Q: The target is a bacterial non-canonical purine NTP pyrophosphatase: MFIYLVTRNQGKLKAAQNAFTAAGIELRTVEKDYPEIQADTSLEIAKFTALQVTKELNYPAVREDHSLFIHALNYPGPYTNYIEKRVSPEKLLEILSHYSDRNGHFEVSTVYVEPSGETFEYTFQVPMTFGTEVKGENAKGWNGLIRLGEETRAITEYPEEERLHLWNQGYQKVADYLASKAQNLVCS

The starting design is an 89-residue minibinder: QEDEREERRRRDEREIEQLERVAEPLEREKDRVKKRIRSALRSSDGDNEESREELRELWALLKFLTEIIREVKKEIEELKRRIREREEQ

In silico complex, binder last:
Amino acid sequence: MFIYLVTRNQGKLKAAQNAFTAAGIELRTVEKDYPEIQADTSLEIAKFTALQVTKELNYPAVREDHSLFIHALNYPGPYTNYIEKRVSPEKLLEILSHYSDRNGHFEVSTVYVEPSGETFEYTFQVPMTFGTEVKGENAKGWNGLIRLGEETRAITEYPEEERLHLWNQGYQKVADYLASKAQNLVCS
Amino acid sequence: QEDEREERRRRDEREIEQLERVAEPLEREKDRVKKRIRSALRSSDGDNEESREELRELWALLKFLTEIIREVKKEIEELKRRIREREEQ
């Protein structure tokens, strides 16, 4: 069995492979760019794209979207992709200097869709805190400021493999859902 | 070349639409923050450290939202300008 994974992000690809390989599910990436919408939640954003891909290819697809919430600001949320690309980590530190609260979290929504319209959705959170200085050279976006969970190092300070277990949670739930579906069909 | 120009125009128009959708909730939040600041300034019991901290946080949030909205609008106008220039050529 294979499914389409709608991403060009290598971190998301690795997290998905980590989850689906153990379940015997082959991932295939989509060659075409699909427009990303803005919506009120990451779930809506992920679902929109997964539905488009599934309808166009007439085959099951999975899509994931991430929202970062800075607790002091209750923002950027579902606008994270836009804001992170345009607000430097140095500028973010300047803004945060007016607040004592350095907590935040990622809200991550993973959506699986079949051509029939059957869907499976899962949303989870990854807690984080903002550091006081930018760590690492050539950090993407705010990664030099972000400390995940109980980790004291910024994302840029350790190998990606050490954090895949934080990001693969939604893909793992999709894999579990598909395994459960396959077992029910055999017993029927 | 004509297909390439039309494709670039469609991409720019889609990006404008996306940026407009980003701007709308920012403007609403900015208005809400302004109202909260006005309310806090009218309170006669607002002269303590907790109230002063709240006002500092509200002003910082207002500054942040104002700057982001300005950048979004600037990008929208730049994309519109590029579309106009291509159509004039």
């Amino acid at each position: 069995m294979f499914i389409y994974l709608v991403t060009r992000n290598q971190g998301k690809l690795k997290a998905a492979q980590n989850a689906f390989t153990a379940a015997g599910i082959e991932l295939r990436t989509v060659e075409k760019d699909y427009p990303e919408i803005q919506a009120d939640t990451s779930l809506e954003i992920a679902k929109f794209t997964a539905l488009q891909v599934t309808k166009e290819l007439n085959y099951p697809a999975v899509r994931e979207d991430h929202s970062l919430f800075i607790h002091a600001l209750n923002y950027p949320g579902p606008y994270t992709n836009y804001i992170e690309k345009r607000v430097s980590p140095e500028k973010l530190l300047e803004i945060l200097s007016h607040y004592s609260d350095r907590n935040g979290h990622f809200e991550v929504s993973t959506v699986y869709v079949e051509p029939s319209g059957e869907t499976f959705e899962y949303t989870f959170q990854v807690p984080m805190t903002f550091g006081t200085e930018v760590k690492g050279e050539n950090a993407k976006g705010w990664n030099g400021l972000i400390r995940l969970g109980e980790e004291t190092r910024a994302i840029t300070e350790y190998p990606e493999e050490e954090r895949l277990h934080l990001w693969n949670q939604g893909y793992q739930k999709v894999a579990d859902y598909l395994a459960s579906k396959a077992q029910n069909l055999v017993c029927s | 070349q004509e297909d390439e120009r039309e494709e670039r125009r469609r991409r720019d128009e889609r990006e404008i639409e996306q940026l407009e959708r980003v701007a709308e909730p920012l403007e609403r939040e900015k208005d809400r923050v302004k109202k909260r600041i006005r309310s806090a300034l009218r309170s006669s019991d607002g002269d303590n450290e907790e109230s002063r901290e709240e006002l500092r946080e509200l002003w910082a949030l207002l500054k942040f939202l104002t700057e982001i909205i300005r950048e979004v609008k600037k990008e929208i106008e730049e994309l519109k300008r590029r579309i106009r220039e291509r159509e004039e050529q």

What is the site like?

A: The target offers a loop stretch from Pro35 to Asp40, tyrosines 75, 79, 82 and 99, hydrophobic Leu73, Ile83, Val87 and Ile95, and polar Arg86, Lys91 and His98. All structures and binding effects here are computed, with no experimental measurement behind them. Each step mutates the template, meaning the best binder so far.

Q: The starting design has no reliable placement on the target, so its contacts are unknown. Would ordering Phe64→His/Ile68→Ser, in helix 2, give me a better binder?

A: No, a worse one is predicted. Both mutations replace hydrophobic side chains with polar ones, perhaps removing surface that could be buried.

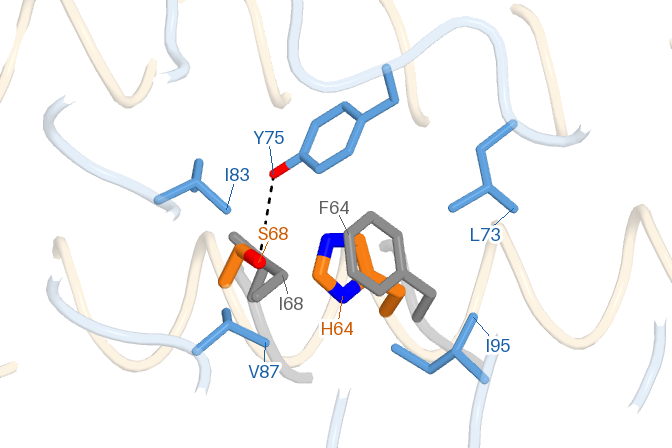
Phe64→His/Ile68→Ser near target Ile83, Val87 and Ile95, with old side chains gray, new ones orange and target residues blue. Each close-up shows one of several predicted models, with close polar atoms joined by dashes; the text follows the consensus of the predictions, so the two can differ.

Q: Still without known contacts, does Lys63→Arg/Glu75→Arg in helix 2 help or hurt?

A: It is predicted to hurt. Added positive charge may be unwelcome near the target's basic residues, but there is no dependable structure to confirm that.

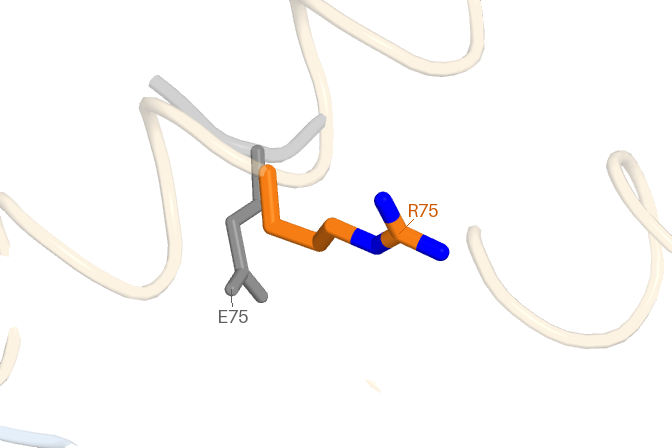
Glu75→Arg, with the old binder laid onto the new pose and no target residue close enough to draw.

Q: Suppose someone swaps in Gln18→Asn/Pro25→Asn in helix 1, where contacts are also unknown. Is that an upgrade?

A: Yes, a large predicted upgrade, and it becomes the template. The binder now has a defined placement. Its Asn18 hydrogen-bonds to target Tyr82 and the backbone of Glu36 and Gln38, and rests against Ile37. Its Asn25 hydrogen-bonds to target Tyr75 and touches Tyr79. The shorter amide may fit the loop, and removing proline may steady the helix, but neither mutation is tested alone.

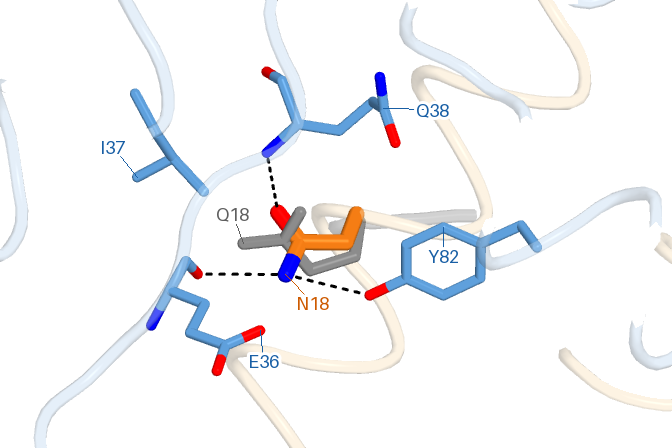
Gln18→Asn with target Glu36, Ile37, Gln38 and Tyr82.

Q: Binder Arg21 hydrogen-bonds to the target's Gln38 backbone, and binder Glu67 forms a salt bridge with target Lys91. How would Arg21→Ile/Glu67→Asp fare?

A: Likely on par in predicted binding, so the template stays. Ile21 loses the hydrogen bond but still touches Gln38, and Asp67 keeps the salt bridge. That hydrogen bond seems dispensable here.

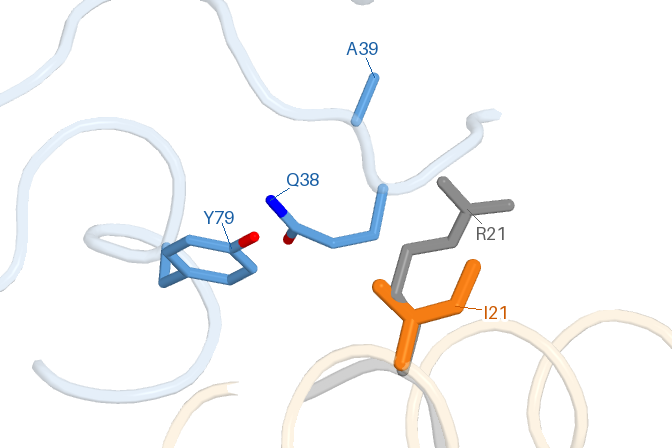
Arg21→Ile with target Gln38, Ala39 and Tyr79.

Q: Binder Glu29 touches target Tyr75, while binder Glu57 meets target Tyr99 and makes a backbone hydrogen bond to it. Would ordering Glu29→Asp/Glu57→Tyr give me a better binder?

A: No, a far worse one is predicted, with no clear placement. Aspartate may be too short or tyrosine too bulky.

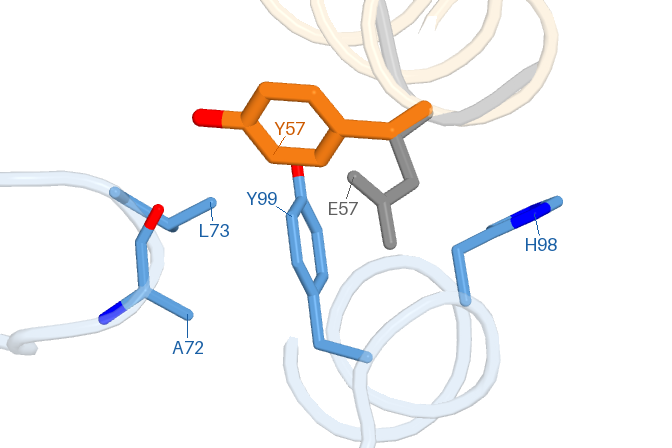
Glu57→Tyr laid onto the template's pose, near target Leu73, His98 and Tyr99.

Q: Binder Arg14 touches target Pro35, and binder Asn18 links that loop to target Tyr82. Does Arg14→Lys/Asn18→Ser help or hurt?

A: It hurts badly in the prediction, and the placement becomes uncertain. Serine probably cannot match an amide that both donates and accepts hydrogen bonds at longer reach, though Lys14 may share the blame.

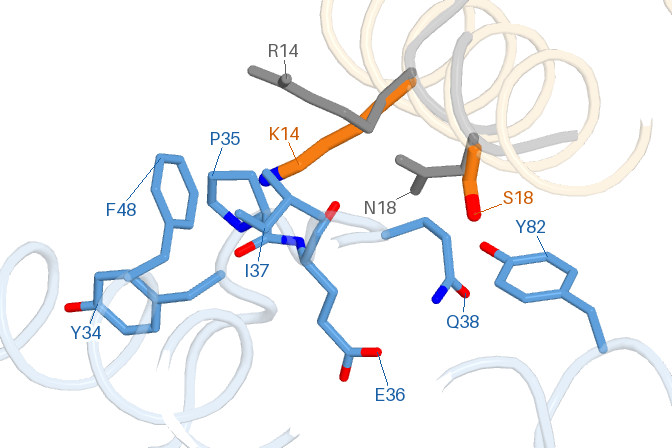
Arg14→Lys/Asn18→Ser laid onto the template's pose, near target Pro35, Glu36, Gln38 and Tyr82.

Q: Binder Val22 sits against target Gln38, Tyr79 and Tyr82, and binder Ile68 against target Val87. Would swapping in Val22→Trp/Ile68→Leu be an upgrade?

A: No, a large predicted downgrade, without a trustworthy binding mode. Tryptophan plausibly overfills the space between the tyrosines, although leucine's different shape could matter too.

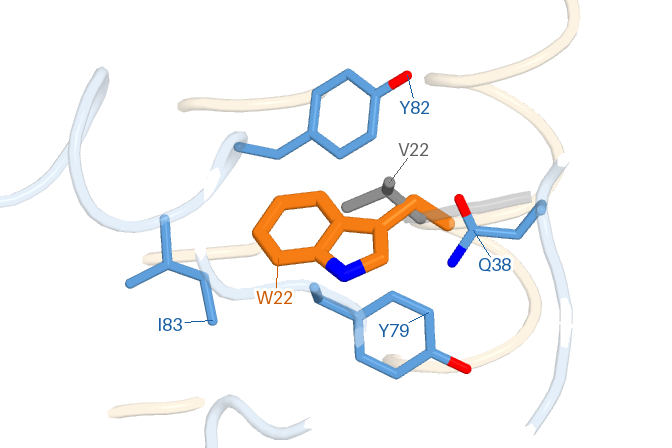
Val22→Trp with target Gln38, Tyr79, Tyr82 and Ile83.

Q: Binder Arg21 lies along target Gln38, and binder Leu61 only grazes target Leu73, Ile95 and Tyr99. Were the binder to carry Arg21→Ala/Leu61→Ala, how would it fare?

A: Far worse than the template is the expectation, and its position is unresolved. Since isoleucine is tolerated at 21, lost bulk at either position is a likelier cause than the lost hydrogen bond.

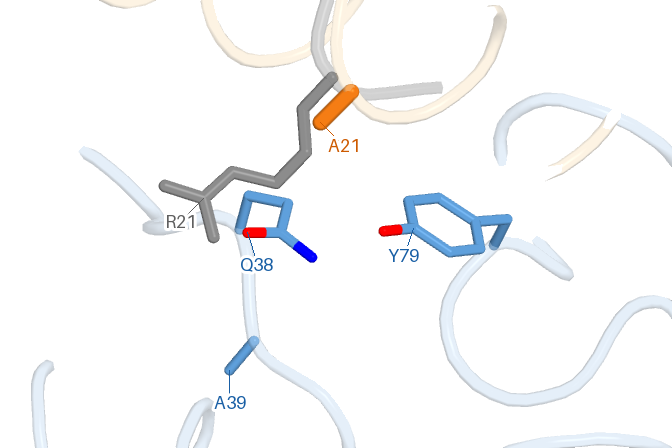
Arg21→Ala with target Gln38, Ala39 and Tyr79.

Q: Binder Glu15 and Leu19 both touch target Tyr82, Glu15 with a hydrogen bond. Would ordering Glu15→Lys/Leu19→Met improve my binder?

A: No, it is predicted to be far worse and no longer docks convincingly. Lysine reverses the charge and cannot accept tyrosine's hydrogen bond, which may matter, as may methionine's flexibility.

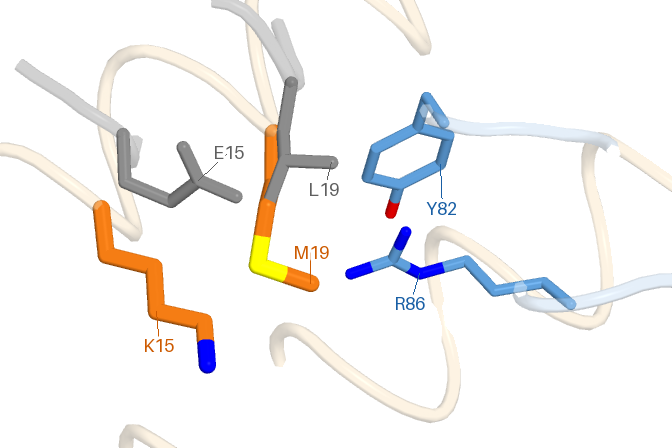
Glu15→Lys/Leu19→Met with target Tyr82 and Arg86.

Q: Binder Asn25 hydrogen-bonds to target Tyr75, and binder Glu57 contacts target Tyr99. Does Asn25→Gln/Glu57→Asn help or hurt?

A: It hurts predicted binding greatly. Asn57 adds a hydrogen bond to the target's His98 backbone, but Gln25 loses the one to Tyr75. The longer amide may overshoot its partner.

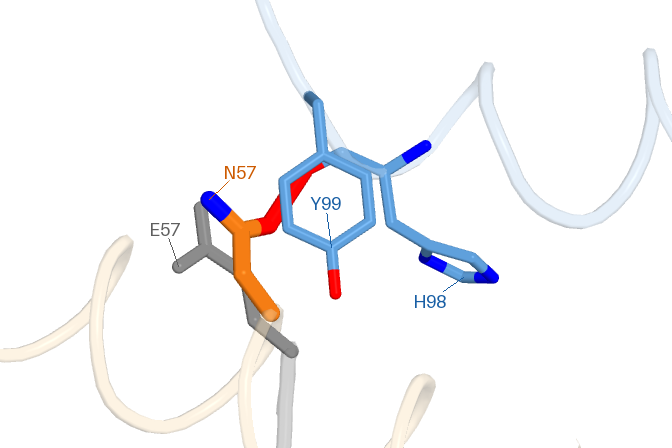
Glu57→Asn with target His98 and Tyr99.

Q: Binder Leu26 touches target Tyr75 and Ile83, and binder Phe64 covers target Val87, Lys91 and Ile95. Suppose someone swaps in Leu26→Phe/Phe64→Val. Is that an upgrade?

A: No, a large computed downgrade. Phe26 adds contact with target Tyr79, but Val64 reaches only Ile95, and binder Glu15 leaves target Tyr82. Valine may be too small for this patch, or Phe26 may displace helix 1.

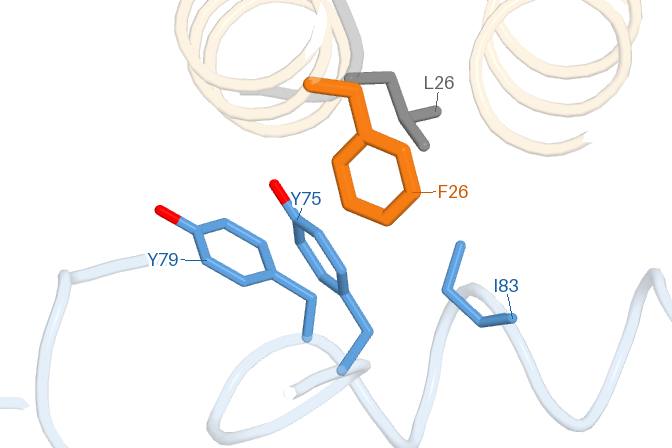
Leu26→Phe with target Tyr75, Tyr79 and Ile83.

Q: Binder Glu57 rests on target Tyr99, while binder Leu61 makes only glancing contact. How would Glu57→Gln/Leu61→Phe fare against the template?

A: Better, by prediction, and both mutations join the template. Gln57 keeps Tyr99 and now touches target His98, hydrogen-bonding to its backbone. Phe61 settles against target Leu73 and Tyr75, and binder Glu75 gains contact with target Arg86. The amide supplies a donor that glutamate lacks, and the ring may fill a gap; either could explain the gain.

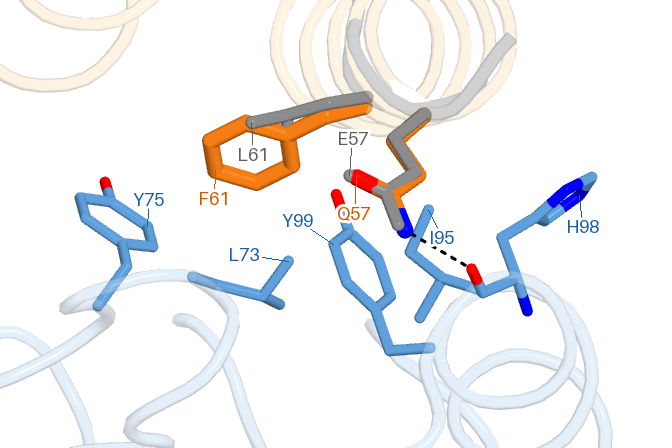
Glu57→Gln/Leu61→Phe with target Leu73, Tyr75, His98 and Tyr99.

Q: Binder Glu15 hydrogen-bonds to target Tyr82, and binder Gln57 to target His98 and Tyr99. Would ordering Glu15→Ile/Gln57→Val give me a better binder?

A: No, a far worse one is expected, with no settled placement. These branched side chains cannot hydrogen-bond and suit helices less well, possibly loosening both contacts.

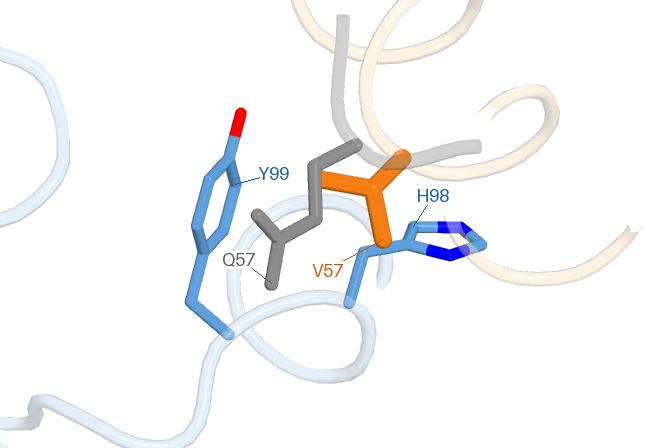
Gln57→Val with target His98 and Tyr99.

Q: Binder Asp45, in a loop, has no lasting target contact, and binder Glu71 touches target Arg86. Does Asp45→Leu/Glu71→Ile help or hurt?

A: Neither, as modelled, so the template stays. Ile71 still touches Arg86, suggesting that this contact does not need a negative charge.

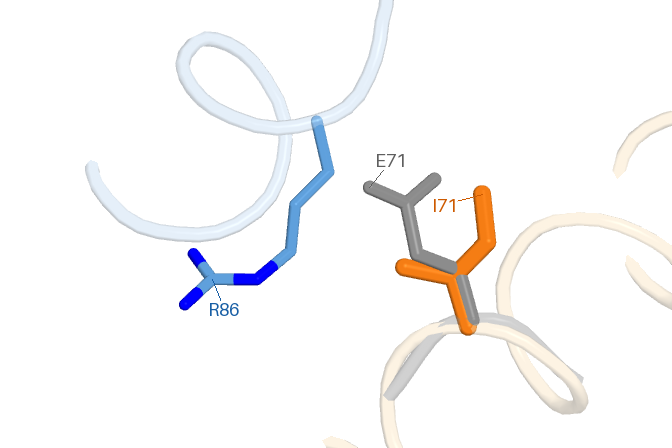
Glu71→Ile with target Arg86.

Q: Neither Glu17 in the binder's helix 1 nor Arg56 in helix 2 consistently reaches the target. Would swapping in Glu17→His/Arg56→Ala be an upgrade?

A: No, the prediction is more of a wash, and neither is kept. Ala56 just brushes target His98, and binder Asn18 loses its hydrogen bond to target Tyr82. Both mutated positions appear peripheral.

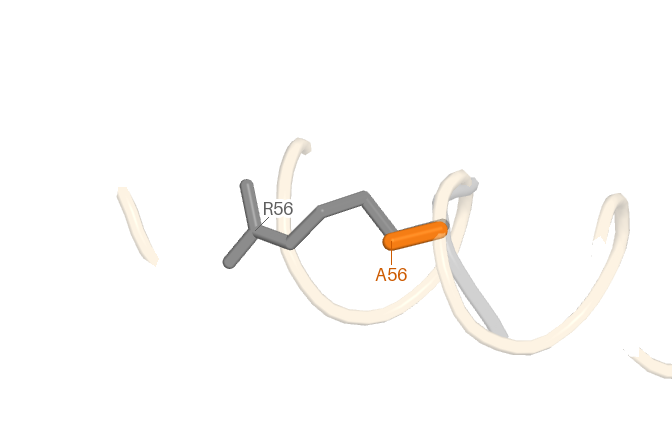
Arg56→Ala, with no target residue close enough to draw.

Q: Binder Val22 nestles among target Gln38, Tyr79 and Tyr82, and binder Glu29 meets target Tyr75. Were the binder to carry Val22→Ile/Glu29→Leu, how would it fare?

A: Far worse, by prediction. Both positions keep their partners, but binder Glu15 and Asn18 lose their hydrogen bonds to Tyr82, which instead meets binder Val72 and Glu75. As with tryptophan, extra bulk at 22 may disturb the fit, though Leu29 could contribute.

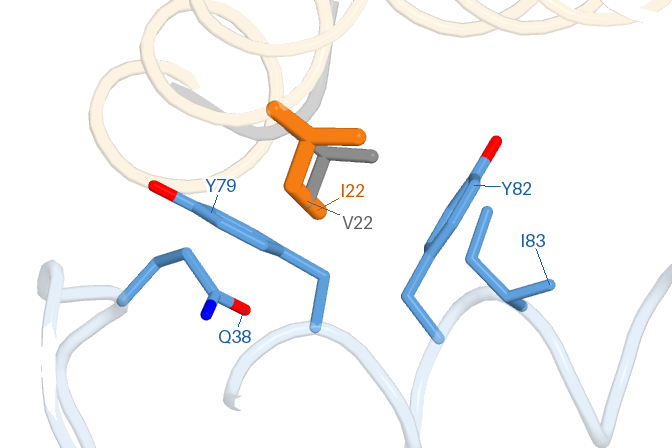
Val22→Ile with target Gln38, Tyr79, Tyr82 and Ile83.

Q: Binder Glu15 holds target Tyr82, and binder Ala60 touches target His98. Would ordering Glu15→Met/Ala60→Ile improve on what I have?

A: No, it gives a worse predicted binder. Met15 makes no stable contact, and while Ile60 touches His98, binder Gln57 no longer lies against it. The lost Tyr82 hydrogen bond or crowding near His98 could be responsible.

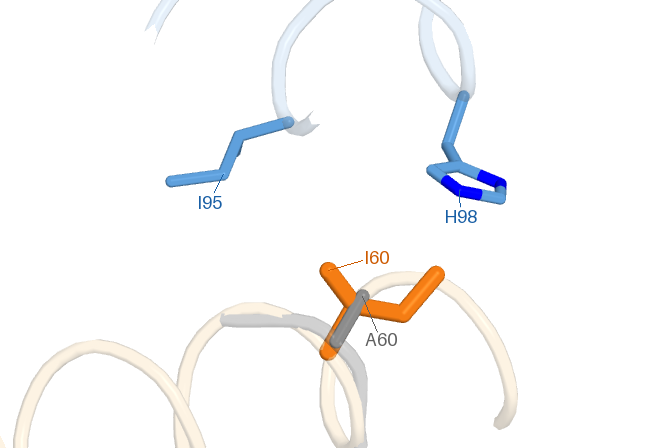
Ala60→Ile with target Ile95 and His98.

Q: Binder Leu26 contacts target Tyr75 and Ile83, and binder Gln57 contacts target His98 and Tyr99. Does Leu26→Lys/Gln57→Glu help or hurt?

A: It is predicted to hurt severely. Lys26 trades Ile83 for target Tyr79, and Glu57 loses His98. Binder Asn25 also loses its hydrogen bond to Tyr75, and binder Arg28 its salt bridge to target Asp40. A charge on a hydrophobic patch and a missing donor are both plausible causes.

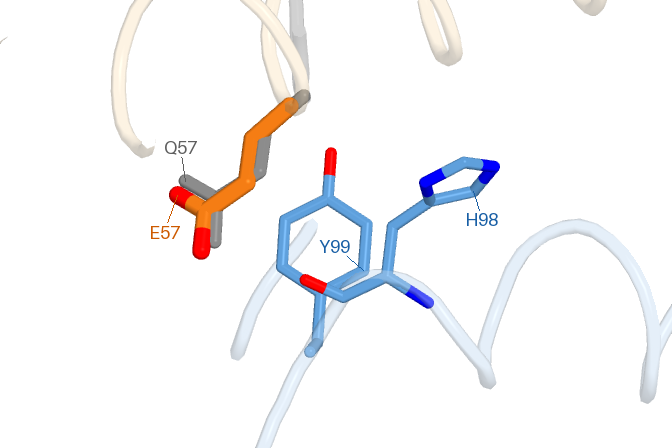
Gln57→Glu with target His98 and Tyr99.

Q: Which design is best overall?

A: The one carrying Gln18→Asn/Pro25→Asn/Glu57→Gln/Leu61→Phe, which has a confidently modelled interface and is predicted to bind far better than the start: QEDEREERRRRDEREIENLERVAENLEREKDRVKKRIRSALRSSDGDNEESREELRQLWAFLKFLTEIIREVKKEIEELKRRIREREEQ

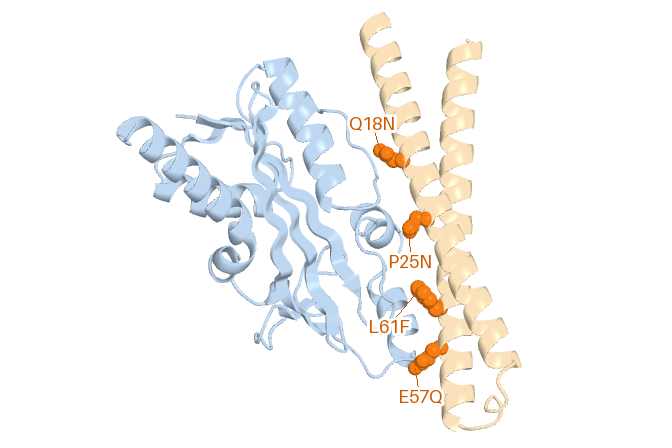
The final complex, with the target pale blue, the binder pale orange and side chains that differ from the start as orange spheres.

Q: What does this target want from a binder?

A: The predictions favor amides of matched length: binder Asn18 for the target's Glu36–Gln38 backbone and Tyr82, Asn25 for target Tyr75, and Gln57 for target His98. They also favor a hydrogen-bond acceptor at binder 15 facing target Tyr82, and closely fitted hydrophobic residues: compact Val22 and Leu26 on helix 1, with Phe61, Phe64 and Ile68 on helix 2. Binder Arg28, Glu67 and Glu75 add salt bridges to target Asp40, Lys91 and Arg86, respectively.

Binder positions 17, 45, 56 and 71 look tolerant. The predictions disfavor extra bulk at 22, positive charge at 15, 26 or 75, and smaller or polar side chains in helix 2's hydrophobic patch. Because the mutations come in pairs, each single-position preference remains an inference.